Client: The target is the ant venom allergen Sol i 2/4 domain-containing protein from Lasius platythorax.

Target sequence: MKNLLLVTCLLTISFAIDPAKVKKFYDGIDICVQELHTPGVPIKLPLNIEEYTSDIVLCSLHKHKLIDEQGLIRKEKLIEYNNYIISDKTKLRQANEIISMCVEQAYQSPGSNYEKTKAFIKCGIRVIDLIDKPQ

Starting minibinder: SSSRRDEEEEFRYLMRLLRRYERRLQRRLDDDDDDDAAAAASIRFQIHIIQLLIRFLRRRYRERQ

Modelled complex:
Amino acid sequence: MKNLLLVTCLLTISFAIDPAKVKKFYDGIDICVQELHTPGVPIKLPLNIEEYTSDIVLCSLHKHKLIDEQGLIRKEKLIEYNNYIISDKTKLRQANEIISMCVEQAYQSPGSNYEKTKAFIKCGIRVIDLIDKPQ
Amino acid sequence: SSSRRDEEEEFRYLMRLLRRYERRLQRRLDDDDDDDAAAAASIRFQIHIIQLLIRFLRRRYRERQ
């Protein structure tokens, strides 16, 4: 009994939210905003904010090594990553269901792997609302 | 002198444009008759990205003085 409780406690600790990973996620978005703007070059207008937003998310996914060598999302790694940035178990389940559905839909989309991954991002962008807020 | 004035005018125009986008998105969020949580989440994140871009551009402009 006591040893089983200790093992359960240790496993829970290894899946606990990691405030550093939450911060790193939000810092990655900010870094990507900075990196997508070449110094001295005017911002191209008109701005398609939805496409710009998806390009920012794509940049962030690359920085977290969540895009594979073929340019597609690493679904299993993204689901694993969610364990460290989503503390609410209901939100975690919802996020993983959305990711799985969006991967399936996006991979059936026409076009290049880049276009498939952009479609995944647009489908799954609501998952960002489920991530814990930085402190 | 001429280059600096052009940079200031471009910056002011861009800030006005980004604030207009932000207001438009905020109105869509406020006026959303659709219970589509995915659409609302997308709009909220777009607003967040615009706010980050505004903050970055203001910082860059100040550093260029």

Consultant: All structures and shifts in binding discussed here are computational predictions, unconfirmed by measurement.

Client: The first design changes Ala41→Glu in the binder's second helix. How does it fare?

Consultant: It is computed to be strongly unfavorable. Ala41 rests against the target's Arg126 and Asp129, and with glutamate there the binder has no reliable predicted placement. A longer, acidic side chain may crowd this spot and repel Asp129. The starting design remains the baseline.

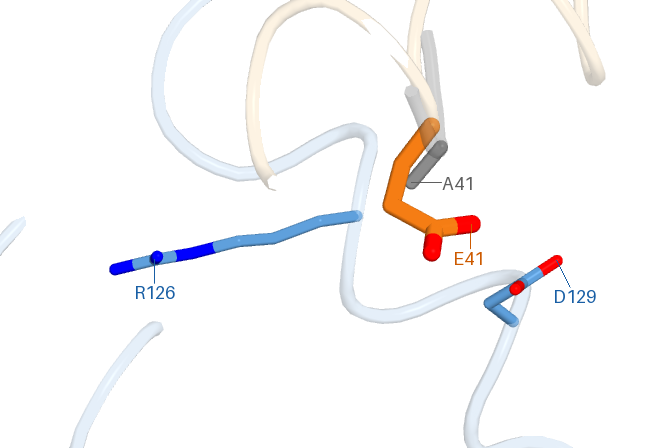
Binder change Ala41→Glu beside target Arg126 and Asp129, with the old side chain gray, the new one orange and target residues blue. Only one of the repeated predictions is pictured each time, with dashes for its possible hydrogen bonds; a bond that most other predictions lack is treated as absent in the text.

Client: What about Ala41→Arg?

Consultant: That is computed to be unfavorable, so alanine stays. Arginine keeps the contacts with target Arg126 and Asp129 and reaches Leu130, but binder Phe45 loses target Ile29. Since neither charge helps, the likely issue is size: alanine may let the helix sit closer.

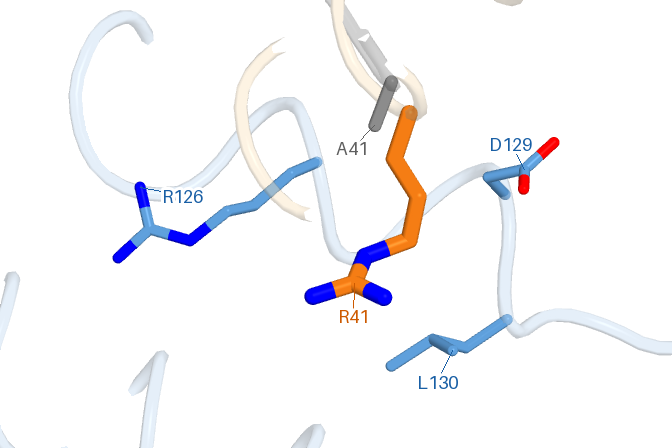
Binder change Ala41→Arg with target Arg126, Asp129 and Leu130.

Client: And Leu17→Asn in the first helix, with Leu57→Phe in the second?

Consultant: The pair is computed to be roughly neutral and is not kept. Asparagine still touches target Leu45, as leucine does. Phenylalanine retains target Ile43 and adds His37, but the broader contact brings no net gain in this combination.

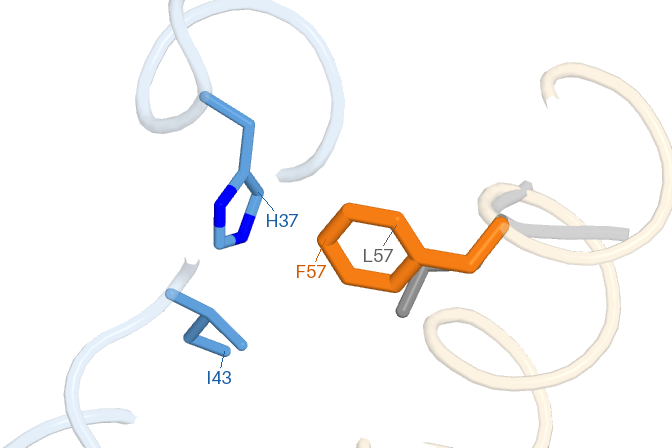
Binder change Leu57→Phe with target His37 and Ile43.

Client: Suppose Glu10→Phe in the first helix accompanies Leu53→Trp in the second.

Consultant: Together they are computed to be unfavorable, and the baseline stands. Leu53 nestles against target Val33, His37 and Tyr52. Tryptophan gives up Val33, reaches Ile43 and Leu47, and hydrogen-bonds to His37. Binder Glu10 only grazes target Pro42 and Ile43, and phenylalanine finds no lasting partner. Meanwhile, binder Leu17 switches from target Leu45 to Leu47, and binder Leu57 loses target Ile43. The bulky indole may displace its neighbors, though either change could be responsible.

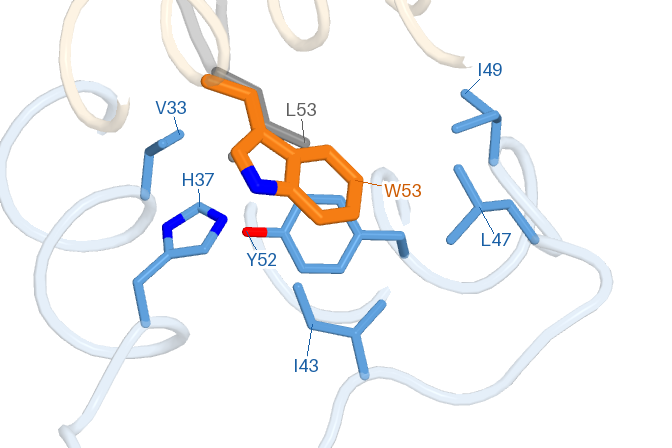
Binder change Leu53→Trp among target Val33, His37, Ile43, Leu47 and Tyr52.

Client: How do Tyr21→Glu and Leu25→Phe do, both in the first helix?

Consultant: They are computed to make little difference, and neither is adopted. Tyr21's hydrogen bond to the backbone of target Leu47 disappears. Both new side chains lean on target Ile49, which Leu25 only brushes, so added packing may offset the lost bond.

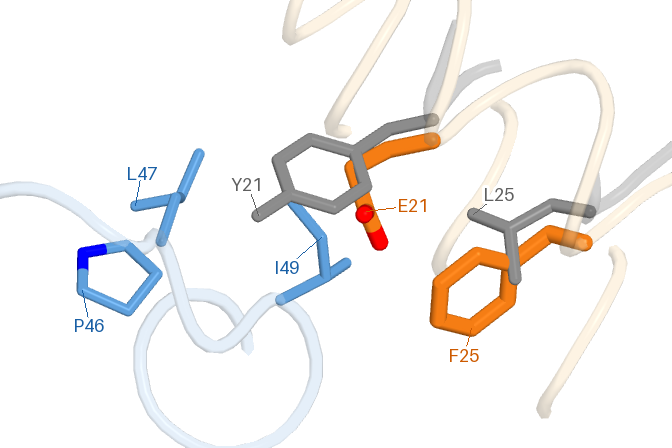
Binder changes Tyr21→Glu and Leu25→Phe near target Pro46, Leu47 and Ile49.

Client: What happens with Arg60→Asn, late in the second helix?

Consultant: This change is computed to be unfavorable, so arginine remains. Arg60 only skims target His37 and Thr38, and asparagine makes no consistent contact. Farther along the interface, binder Phe45 loses target Ile29 and binder Leu52 loses target Val33. Arginine's reach, or its greater tendency to form a helix, may help seat this segment.

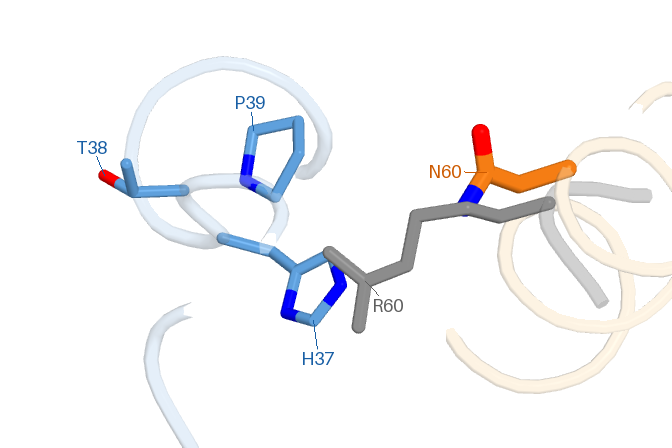
Binder change Arg60→Asn beside target His37, Thr38 and Pro39.

Client: And Ile49→Val, in the middle of the binder's second helix?

Consultant: It is computed to be about neutral, leaving the baseline as it is. Isoleucine touches target Tyr52 and Ile56. Valine, one carbon smaller, keeps only Tyr52, while binder Leu52 picks up target Asp30. Slight trimming seems tolerable when the side chain stays hydrophobic.

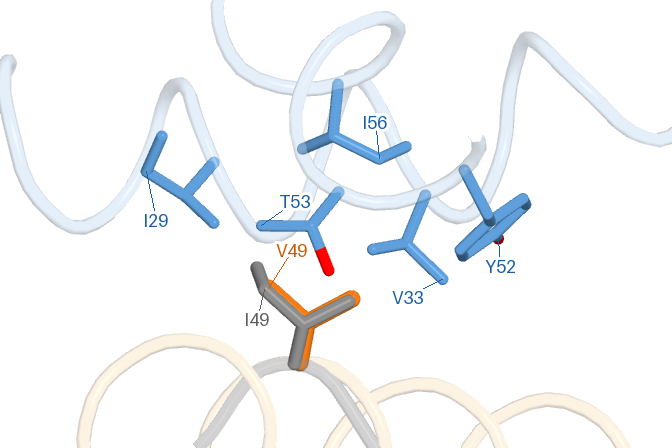
Binder change Ile49→Val with target Ile29, Val33, Tyr52, Thr53 and Ile56.

Client: What about Ala41→Lys with Leu52→Met, on that same helix?

Consultant: That design is computed to be strongly unfavorable and is set aside. In the baseline, Ala41 meets target Arg126 and Asp129, and Leu52 covers target Ile29 and Val33. With both changed, no dependable bound arrangement emerges. Lysine fits the pattern of long side chains faring poorly at position 41, but methionine's share cannot be separated.

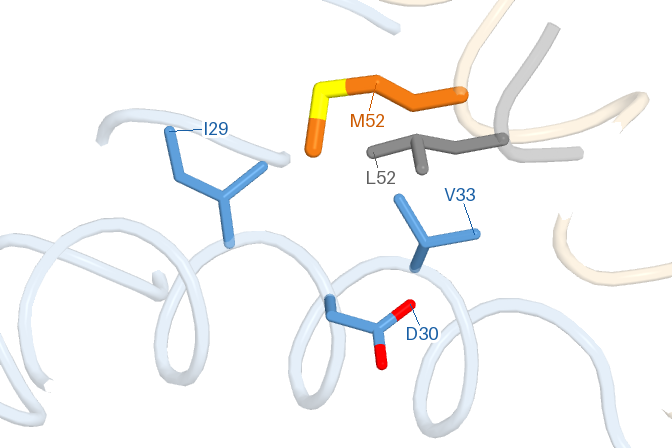
Binder change Leu52→Met with target Ile29, Asp30 and Val33.

Client: How does Leu53→Val compare with the baseline?

Consultant: It is computed to be unfavorable by a wide margin, so leucine is retained. The complex becomes too uncertain to assign contacts. Valine is shorter and branches next to the backbone, so it probably cannot fill the space leucine occupies among target Val33, His37 and Tyr52. Being hydrophobic appears insufficient here.

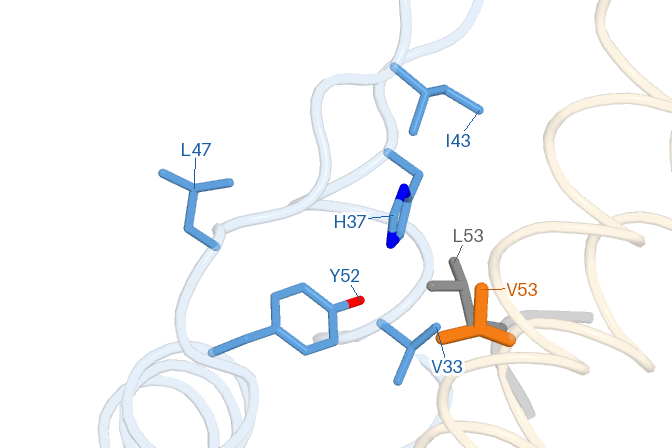
Binder change Leu53→Val among target Val33, His37, Ile43, Leu47 and Tyr52.

Client: And Glu10→Ile alone?

Consultant: This is computed to be strongly unfavorable, and glutamate stays. Its faint contact with target Pro42 and Ile43 gives way to no stable contact. Binder Leu17 loses target Leu45, while binder Arg60 gains a hydrogen bond to the backbone of target His37. Both shifts also appear in the design containing Phe10. A hydrophobic residue here may disturb how the first helix sits, but the contacts do not explain so large a penalty.

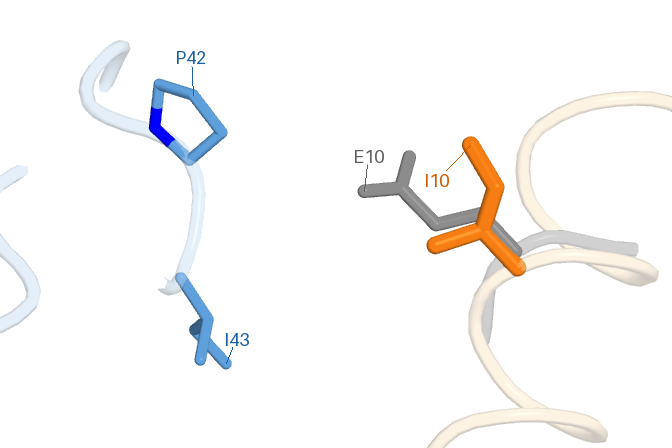
Binder change Glu10→Ile near target Pro42 and Ile43.

Client: What does Phe45→Lys do in the second helix?

Consultant: Its effect is computed to be highly unfavorable, and the baseline holds. Phe45 occupies a largely nonpolar pocket formed by target Ile29, Thr53, Val57, Ile125 and Ile128. With lysine, the binder cannot be placed with confidence. Presumably the pocket loses the ring's broad packing surface and offers little to compensate a buried charge.

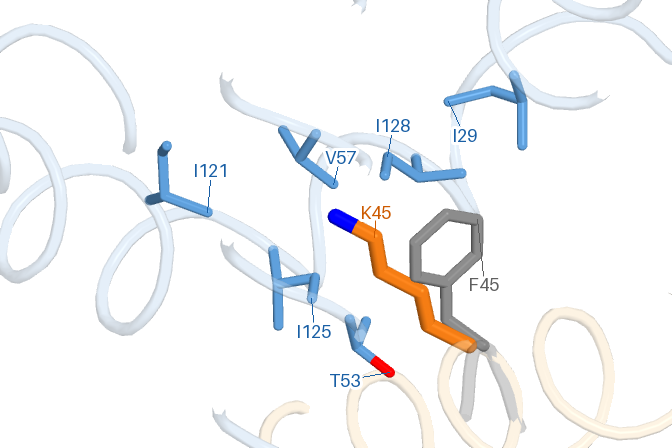
Binder change Phe45→Lys, laid onto the baseline's pose, among target Ile29, Thr53, Val57, Ile121, Ile125 and Ile128.

Client: Suppose the first helix takes Leu14→Lys and Tyr21→Gln.

Consultant: The combination is computed to be favorable and becomes the baseline. Glutamine preserves tyrosine's hydrogen bond to the backbone of target Leu47 and also fits against Pro46 and Leu47. Lysine keeps leucine's contact with target Leu45 but releases Ile43, and binder Leu52 gains target Asp30. A flexible amide may suit this loop, while lysine's carbon chain can pack with its charge left in water. Neither change can be credited alone.

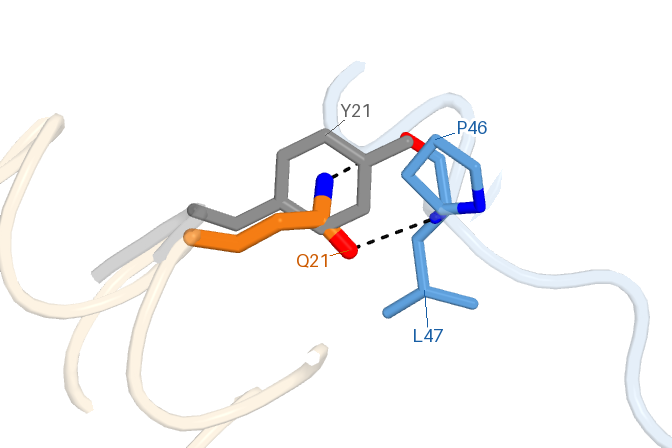
Binder change Tyr21→Gln beside target Pro46 and Leu47.

Client: From that baseline, what about Leu53→Ala?

Consultant: It is computed to be strongly unfavorable and is dropped. Alanine keeps target His37 but loses Val33 and Tyr52. Despite some new contacts elsewhere, binder Phe45 and Leu52 both lose target Ile29, and binder Lys14 loses target Leu45. As with valine, an underfilled space may unsettle the wider interface.

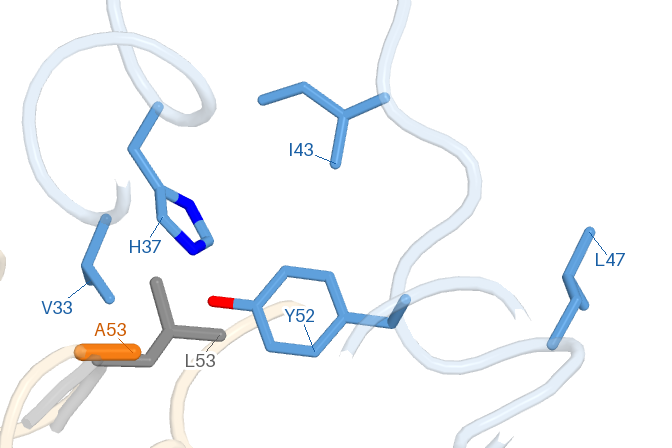
Binder change Leu53→Ala among target Val33, His37, Ile43, Leu47 and Tyr52.

Client: How about Phe45→Tyr?

Consultant: Tyrosine is computed to be unfavorable, so phenylalanine stays. The ring still meets target Thr53, Ile125 and Ile128, but no longer Ile29 or Val57. Binder Leu52 also comes away from target Ile29 and Asp30. The added hydroxyl probably suits this pocket poorly, consistent with the result for lysine.

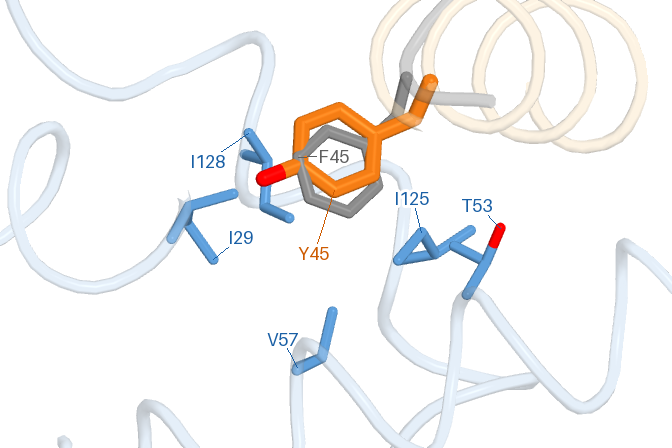
Binder change Phe45→Tyr with target Ile29, Thr53, Val57, Ile125 and Ile128.

Client: And Leu53→Ala together with Phe56→Ala, one helical turn along?

Consultant: The two are computed to be strongly unfavorable, and neither is kept. Binder position 53 again holds only target His37, while position 56 keeps target Gln34 and loses His37. Binder Phe45 also slips from target Ile29 and Thr53. Since Leu53→Ala is already very costly alone, this says little about the value of Phe56's ring.

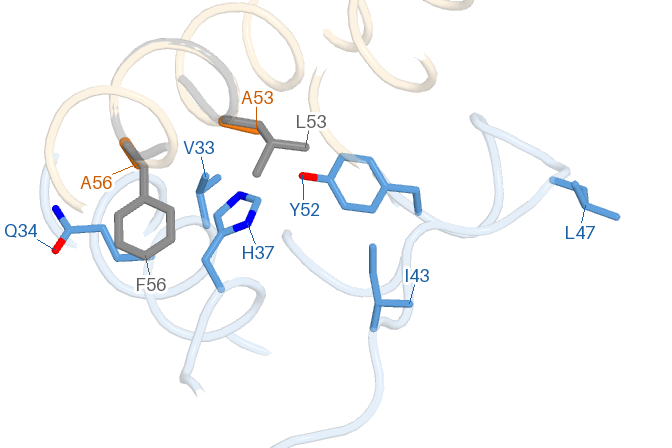
Binder changes Leu53→Ala and Phe56→Ala with target residues including Val33, Gln34, His37 and Tyr52.

Client: What comes of the binder's Ile49→Leu?

Consultant: That change is computed to be favorable, and it joins Lys14 and Gln21 in the baseline. Leucine keeps target Tyr52 and Ile56 and adds Thr53, although binder Leu53 loses target Tyr52 and binder Phe56 loses target His37. Isoleucine and valine, which fare alike, both branch beside the backbone. Leucine branches farther out, which may suit both the helix and this surface better.

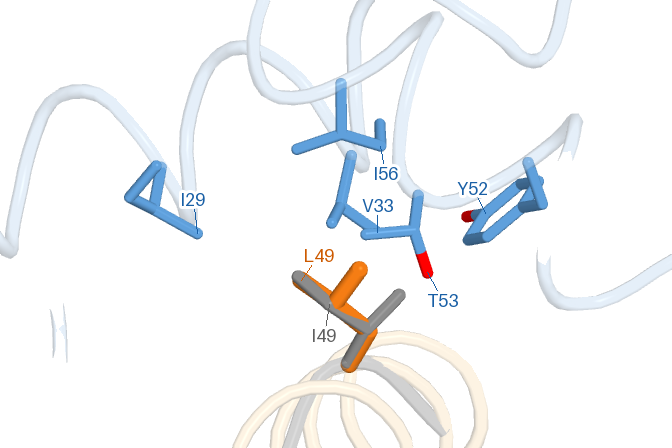
Binder change Ile49→Leu with target Ile29, Val33, Tyr52, Thr53 and Ile56.

Client: With that in place, how do Leu53→Ala and Leu57→Thr fare?

Consultant: They are computed to be unfavorable, so both leucines remain. Leu53 now lies against target Val33, His37 and Leu47, of which alanine retains only His37. Threonine loses Leu57's contact with target Ile43 and scarcely reaches His37. Binder Lys14, Leu18 and Gln21 also lose target Leu45, Leu47 and Pro46, respectively. The smaller side chains may leave that loop less supported.

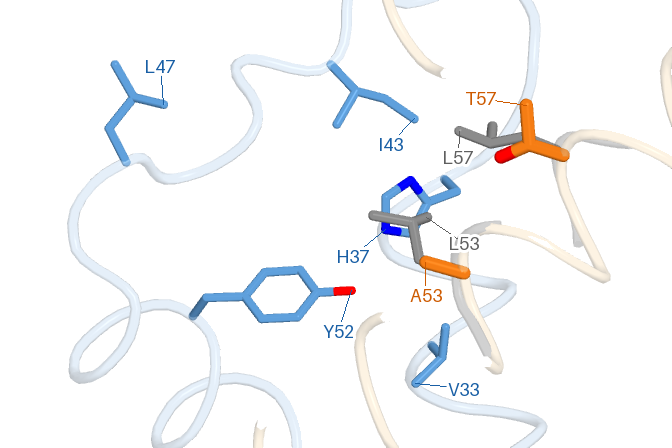
Binder changes Leu53→Ala and Leu57→Thr with target Val33, His37, Ile43, Leu47 and Tyr52.

Client: Which design is best overall?

Consultant: The one carrying Leu14→Lys, Tyr21→Gln and Ile49→Leu. Relative to the start it is computed to be strongly favorable, and its interface is predicted with confidence.

Final sequence: SSSRRDEEEEFRYKMRLLRRQERRLQRRLDDDDDDDAAAAASIRFQIHLIQLLIRFLRRRYRERQ

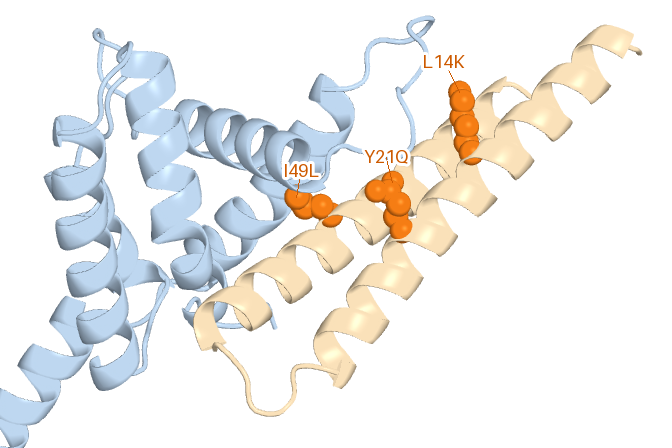
The whole final complex, with the target pale blue, the binder pale orange and side chains that differ from the start as orange spheres.

Client: So what does this target want from a binder?

Consultant: The predictions favor a closely fitted hydrophobic face on the binder's second helix. Phenylalanine at 45 fills the pocket around target Ile29, Val57 and Ile125. Leucine at 49 meets target Tyr52, Thr53 and Ile56, and leucine at 53 fits against target Val33 and His37. Small alanine is preferred at 41, near the salt bridge between binder Arg44 and target Asp129. On the first helix, Lys14 and Gln21 are favored as a pair, combining packing on the target's Leu45 to Leu47 loop with a backbone hydrogen bond.

They disfavor long, charged side chains at binder position 41, a charge or hydroxyl at 45, and smaller residues at 53, where tryptophan is also doubtful. They also favor keeping binder Glu10 and Arg60, where replacements carry a predicted cost even though both start with only glancing contacts.